Target, a GNAT acetyltransferase domain-containing protein from Pseudomonadota: MFEITEFVQPAELRERLLQERAELAKQTTCTHQFAAYENLAEVGYLSFDDRSDIKTGVLYEVFVLLQFRHRGAGSKLVTFAEDFARSIGCTRVRLTVNAFDLSVGHNWLESWYAKRGYLIAQDGSQEYEKYLQAVEQAARESGAPEAE

Starting minibinder: SLEELERRIAEAEELIEELEEKSPEARALLEQILENVRRAAESDSAISDAAEQIEQAASLLSDEDLEKLKHAVFNVKRERDFYMTELKREAEQ

Structure prediction before any mutation:
Amino acid sequence: MFEITEFVQPAELRERLLQERAELAKQTTCTHQFAAYENLAEVGYLSFDDRSDIKTGVLYEVFVLLQFRHRGAGSKLVTFAEDFARSIGCTRVRLTVNAFDLSVGHNWLESWYAKRGYLIAQDGSQEYEKYLQAVEQAARESGAPEAE
Amino acid sequence: SLEELERRIAEAEELIEELEEKSPEARALLEQILENVRRAAESDSAISDAAEQIEQAASLLSDEDLEKLKHAVFNVKRERDFYMTELKREAEQ
């Protein structure tokens, strides 16, 4: 069972390395932080900034503990960030490809995001972005009831 | 806000000064990064330059110190981006 849960303070995290990274990342008033769990194990975290004022979610950091890598946790955290961005009215997600995680090379990380639909922005910022599709329309077409 | 941006800058300055003492061989690059961090509020290119200089310093710092430095600098960038948005919004009123 893979679960993602929002937390407010880094002290709520169980794994010391994740807690330390969340503490280093700091927060803004628009920051949402999420921890990923595989069964009962805390495996990774996501720091996300709500820039819905310009219809943009900002993916600040995704980190997965070394022993849990290559199991799809990173992809699930990115997908969650995209779903969360849609839920708060964003039409795109943006990020800077920076390897906070030193176990990952910059070029590899660029390719990893490119495979997930992130392209360099055309505004000269050197940031990467992905425009989002509406999930609610897909759910409506499947006949699933929507909660208000 | 400017106050939050200044706080992140001060945190980055403190870390950089500690790293200069720990790693004298990195001092020249760390001084360049520090100068760019201090200019973050007034220069669009300062943070990009600092990020590039961090990559140049990677072989001169421990992994732990490099991770701390990256976070400190990009925390400044993050807060600067919010501050610049606030300024634009105020100017349009």

The site runs from a target helix bearing Arg21, Leu24 and Ala25, across strands carrying Asp49, Arg51, Tyr60 and Glu61, to a loop with Phe100 and Leu102. The binder meets it mainly through helix 4. All structures and binding outcomes here come from computation, not experiment. Each candidate is built on and compared with the template, the best design so far.

The first candidate combines Phe74His and Arg89Met in helix 4. Phe74 lies against target Tyr60 and Phe100, and Arg89 forms a salt bridge with target Asp53. Set against the target, the variant shows a predicted loss in affinity. His74 still meets both rings and hydrogen bonds to target Asn98, but its backbone bond to Tyr60 is gone, and Met89 only grazes Asp53. A more polar ring among aromatics or the missing charge pair could be responsible.

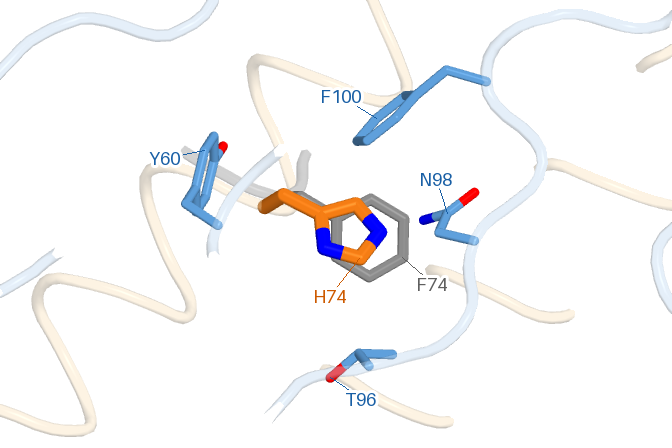
Phe74His beside target Tyr60, Asn98 and Phe100, with the old side chain gray, the new one orange and target residues blue. Here and below, any dashes link polar atoms that lie close in one sampled model; the description keeps to bonds found in a majority of the models.

Next come Lys70Arg and Asn75Ser. Lys70 rests on target Phe100 and Leu102, while Asn75 hydrogen bonds to target Tyr60 and the Leu24 backbone. The pair likely disfavors complex formation, and strongly. Arg70 reaches the backbone of target Ala99 but leaves Leu102, and Ser75 makes none of the asparagine's bonds. Serine is probably too short to span the gap between target helix and strand.

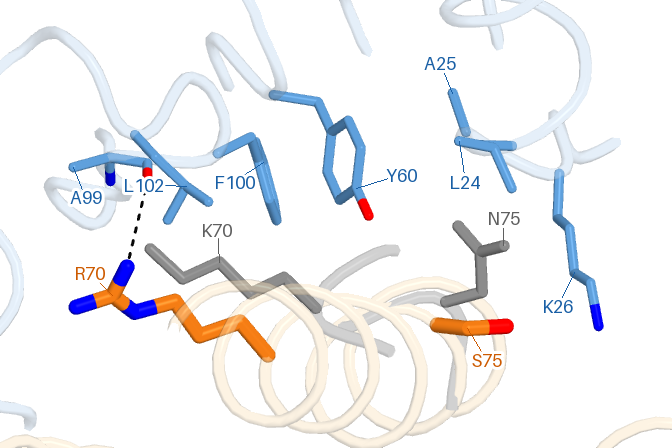
Lys70Arg and Asn75Ser with target Leu24, Tyr60, Ala99, Phe100 and Leu102.

Asp63Ser and Lys68Met alter the early part of helix 4, where Asp63 brushes target Leu102 and Lys68 leans on target Leu24. Our model estimates that they sharply diminish binding. Ser63 remains marginal, Met68 has no persistent partner, and binder Phe82 slips off target Thr28 and Asp49. These modest changes do not readily explain so large a drop.

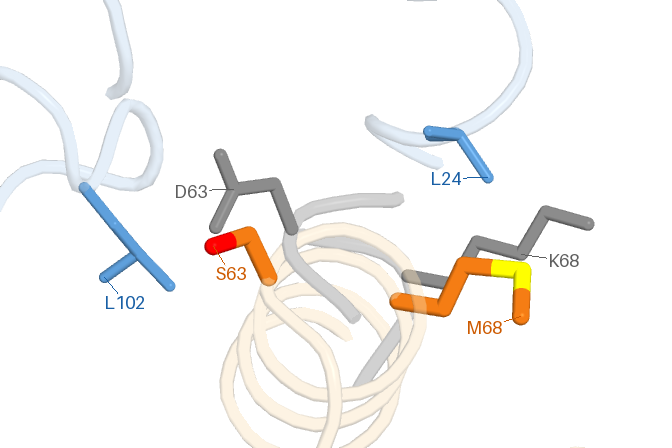
Asp63Ser and Lys68Met with target Leu24 and Leu102.

Lys68Leu replaces the same lysine by target Leu24, alongside Glu79Asn, whose glutamate just reaches target Thr28. The predicted affinity comes out far behind the template's. The model finds no reliable placement for this binder, so there are no new contacts to read and the cause stays open.

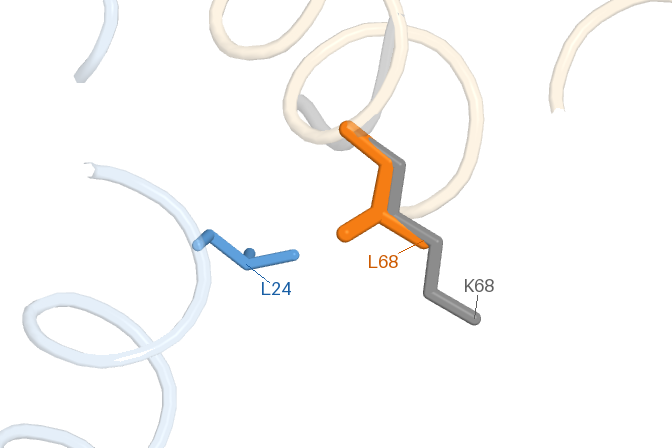
Lys68Leu near target Leu24, with the variant laid onto the template's pose.

Another candidate pairs Glu79Ile, at the fringe of target Thr28, with Thr85Ser, whose threonine hydrogen bonds to target Arg51. Modelled binding deteriorates greatly. Locally things look favorable: Ile79 settles on Thr28, and Ser85 bonds to target Asp53 as well as Arg51. However, binder His71 trades target Glu61 for Tyr60, and binder residues 74 and 75 lose their backbone bonds to Tyr60. Gains at the edge may come at the cost of a disturbed center.

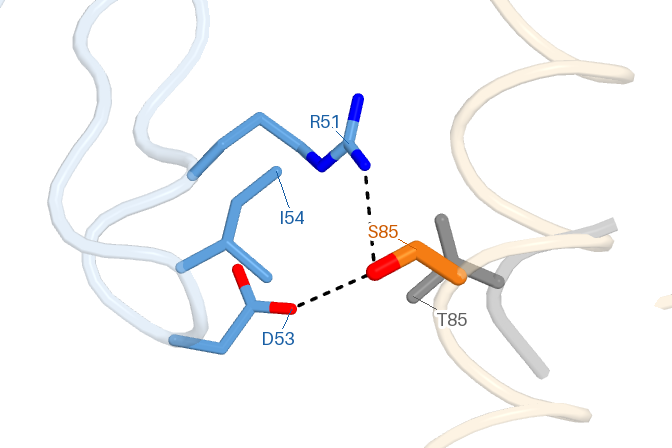
Thr85Ser with target Arg51, Asp53 and Ile54.

Glu67Asp shortens a residue that pairs with target Arg21 and touches target Leu102, while Phe74Tyr adds a hydroxyl to the ring against target Tyr60 and Phe100. This variant gives essentially no change in computed affinity. Asp67 keeps the salt bridge but loses Leu102. Tyr74 preserves the phenylalanine's contacts and adds target Thr96 and Ala99. Retaining the charge and the large ring appears sufficient, though opposing effects could be cancelling. The template stays.

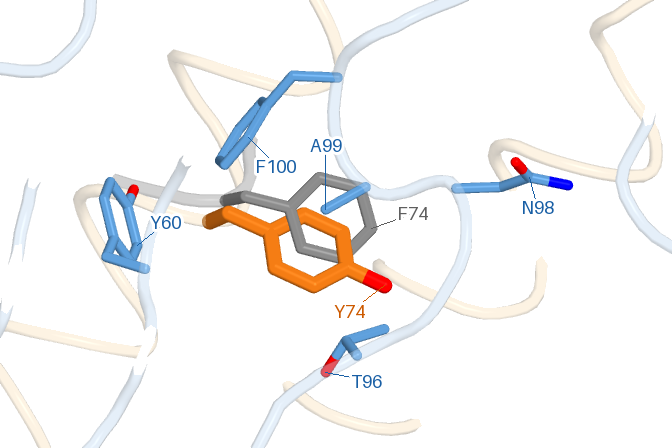
Phe74Tyr among target Tyr60, Thr96, Ala99 and Phe100.

Glu79Leu and Asp81Lys replace two acids, the first skimming target Thr28 and the second close to the like charge of target Glu127. Together they likely disfavor complex formation by a wide margin. No dependable pose emerges, so the expected attraction between Lys81 and Glu127 cannot be checked. Each candidate that removes Glu79 has fared badly, hinting at a role beyond its faint contact, but each also carries a second substitution.

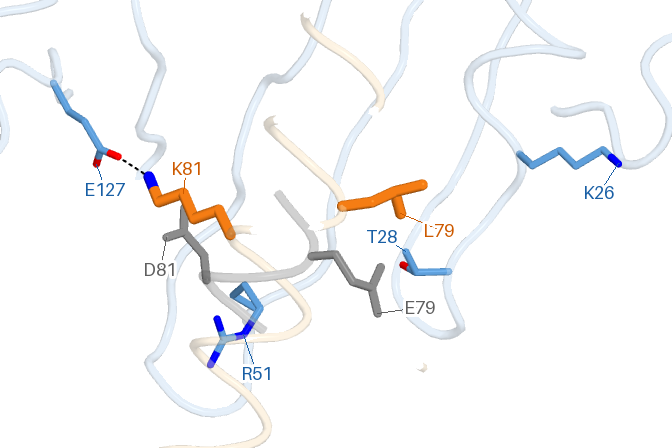
Glu79Leu and Asp81Lys with target Lys26, Thr28, Arg51 and Glu127.

Arg8Ser trims a helix 1 residue lying on target Lys26, and Phe74Ala removes the ring next to target Tyr60 and Phe100. The model estimates that this diminishes binding. Ser8 falls out of contact. Ala74 still touches both aromatics but loses the backbone bond to Tyr60, and binder His71 lets go of target Glu61. A methyl group plausibly fills too little of this space, although the helix 1 change may contribute.

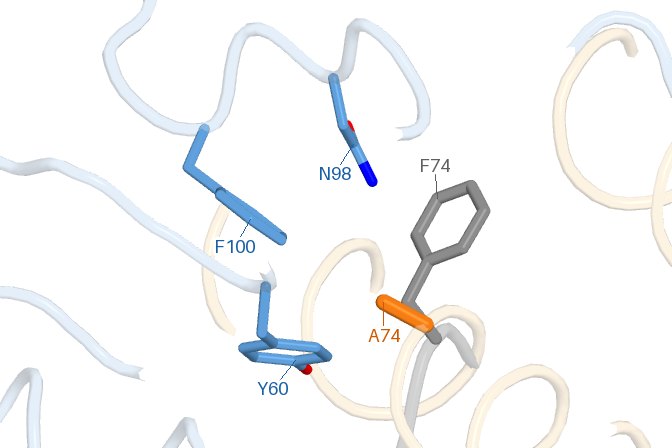
Phe74Ala with target Tyr60, Asn98 and Phe100.

Arg8Phe, again beside target Lys26, comes with Arg78His. Arg78 forms a salt bridge with target Asp49, hydrogen bonds to target Ser47 and the backbone of Ala25 and Lys26, and lies along target Thr28 and Tyr60. In predicted affinity, the candidate trails the template by a long way. Its position on the target is unresolved. Histidine, shorter and mostly uncharged, probably cannot sustain the arginine's network.

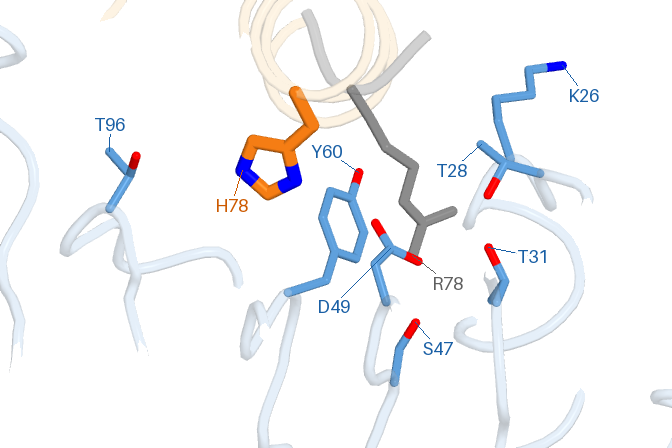
Arg78His with target Lys26, Thr28, Ser47, Asp49 and Tyr60.

Arg78Ala takes that arginine away from target Asp49, and Phe82Leu replaces a ring covering target Thr28, Cys30, Asp49 and Arg51. Computed binding deteriorates severely, again without a trustworthy pose. Alanine offers neither charge nor side-chain hydrogen bonds, which makes position 78 the likelier cause, but the leucine's share is unknown.

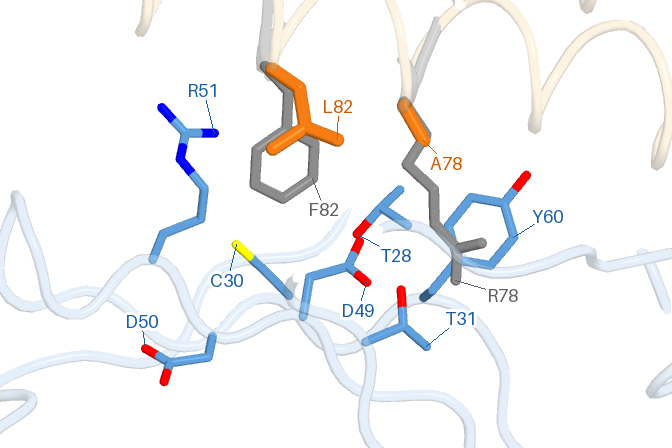
Arg78Ala and Phe82Leu near target Thr28, Cys30, Asp49, Arg51 and Tyr60, with the variant laid onto the template's pose.

Arg8Gln and Leu66Phe change residues that rest on target Lys26 and Leu102, respectively. The modelled result is a large loss in affinity. Gln8 hardly reaches Lys26. Phe66 stays on Leu102, while binder Lys70 leaves it and bonds to target Asn98. The bulkier ring may crowd the lysine, though the contacts account poorly for the size of the loss.

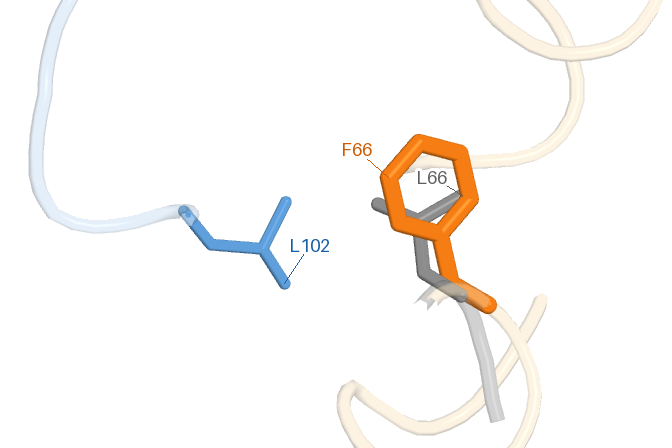
Leu66Phe against target Leu102.

Ser48Leu changes a helix 3 residue with no lasting target contact. It accompanies His71Tyr, whose histidine sits among target Leu24, Ala25 and Phe100 and hydrogen bonds to target Glu61. The pair likely favors complex formation, and becomes the template. Tyr71 keeps those partners, lies against Glu61 and adds a hydrogen bond to target Arg21. Leu48 lightly brushes target Gly124, Ser125 and Gln126, and binder Lys68 leaves target Leu24. Tyrosine seems well suited to a nonpolar patch rimmed by charges, offering both a broad ring and a hydroxyl, though its effect is not isolated.

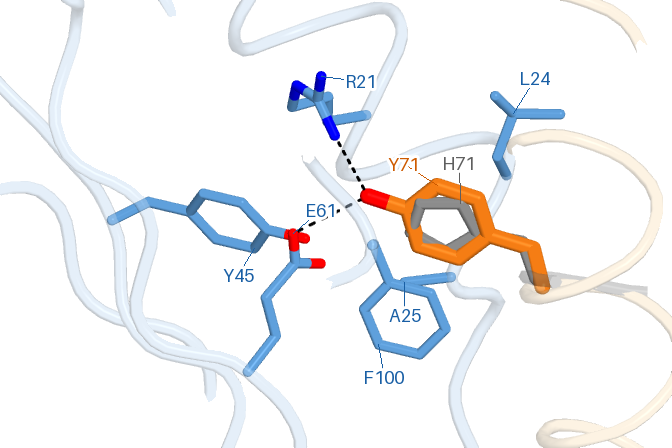
His71Tyr with target Arg21, Leu24, Ala25, Glu61 and Phe100.

On this template, Leu48Met and Glu55Ser both fall in helix 3. Leu48 skims the target loop around Ser125, and Glu55 has no regular target partner. Our model estimates that they greatly diminish binding. Neither new residue holds a contact, while binder Arg78 loses its bond to target Ala25 and binder Phe82 leaves target Asp49. An indirect effect on the seating of helix 4 is possible, but the contacts give no firm explanation.

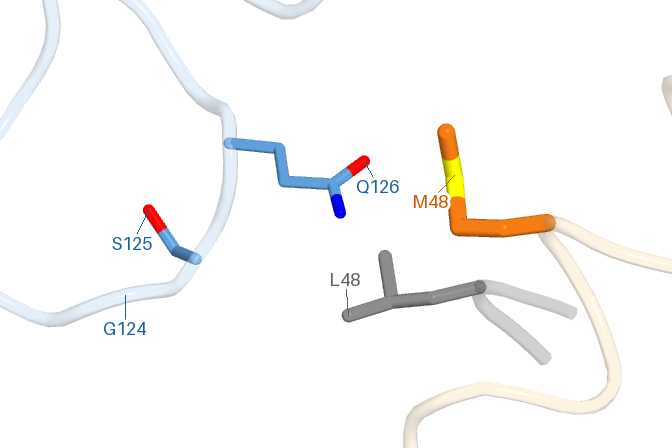
Leu48Met near target Gly124, Ser125 and Gln126.

Ile54Val shortens a helix 3 residue that does not engage the target, and Phe82Ile replaces the ring over target Thr28, Cys30, Asp49 and Arg51. The predicted affinity comes out ahead, so both substitutions join the template. Val54 stays clear of the target, and Ile82 keeps Thr28, Cys30 and Arg51 while releasing Asp49. Binder Arg78 gains a hydrogen bond to target Thr31, and binder Lys70 now bonds to the target Asn98 backbone. The compact isoleucine may leave the arginine more room, though Val54 could also help from within the binder.

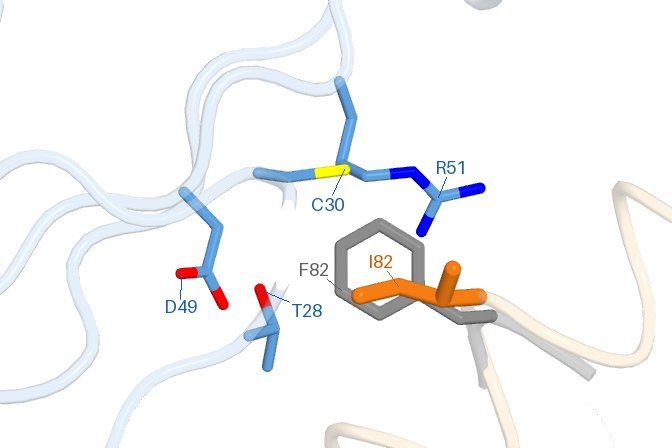
Phe82Ile with target Thr28, Cys30, Asp49 and Arg51.

Glu55His, at a residue now just within reach of target Asn98, is combined with Arg78Asn. Arg78 here pairs with target Asp49 and bonds to target Thr31, Ser47 and the backbone of Ala25 and Lys26. Predicted binding deteriorates steeply, and the model cannot place the binder with confidence. Asparagine can hydrogen bond but lacks arginine's length and charge, the same probable shortcoming as with histidine and alanine.

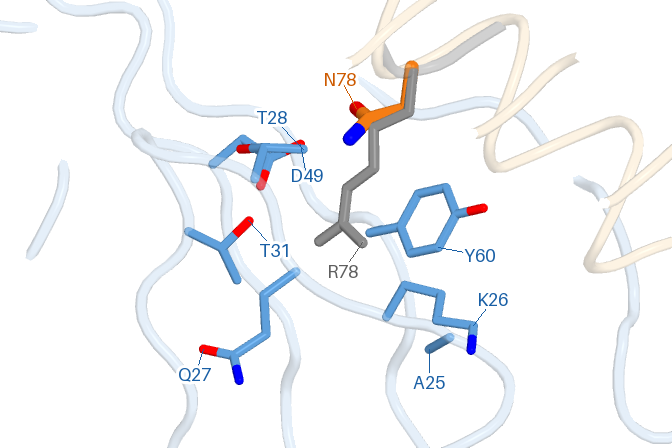
Arg78Asn near target Ala25, Lys26, Thr28, Thr31, Asp49 and Tyr60, with the variant laid onto the template's pose.

The best design carries Ser48Leu, Ile54Val, His71Tyr and Phe82Ile. Its interface is modelled with confidence, and it is predicted to bind far better than the starting binder.

Final sequence: SLEELERRIAEAEELIEELEEKSPEARALLEQILENVRRAAESDSAILDAAEQVEQAASLLSDEDLEKLKYAVFNVKRERDIYMTELKREAEQ

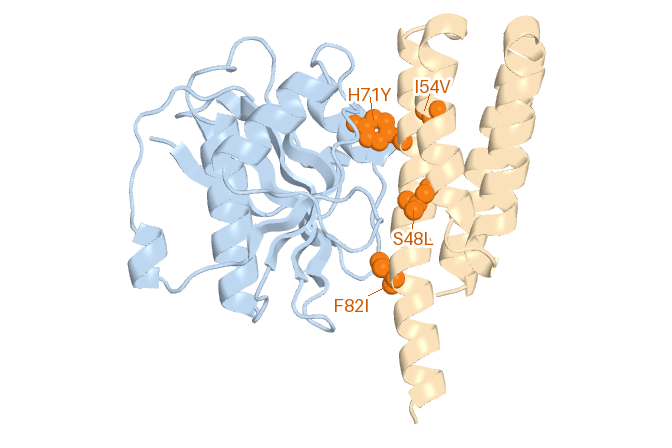
The final complex, with the target pale blue, the binder pale orange and side chains that differ from the start as orange spheres.

For this target, the predictions favor a helix anchored by arginine at binder position 78, reaching target Asp49 and the surrounding hydroxyls and backbone. They favor tyrosine at 71, linking target Arg21 and Glu61, and phenylalanine or tyrosine at 74 against target Tyr60 and Phe100. Asparagine at 75 ties target Leu24 to Tyr60, and a compact hydrophobe, isoleucine, suits 82. Around this center, the preferred designs keep an acid at 67 for target Arg21, Leu66 and Lys70 on target Leu102, and Lys77, Thr85 and Arg89 facing target Glu127, Arg51 and Asp53, respectively.

The predictions argue against shortening binder residues 74, 75 or 78, or losing the backbone bonds to target Tyr60. They also urge caution at binder Arg8, Leu48, Glu55, Lys68 and Glu79, where replacements accompany computed losses despite sparse target contact. Because substitutions always come in pairs, each single-position preference remains an inference.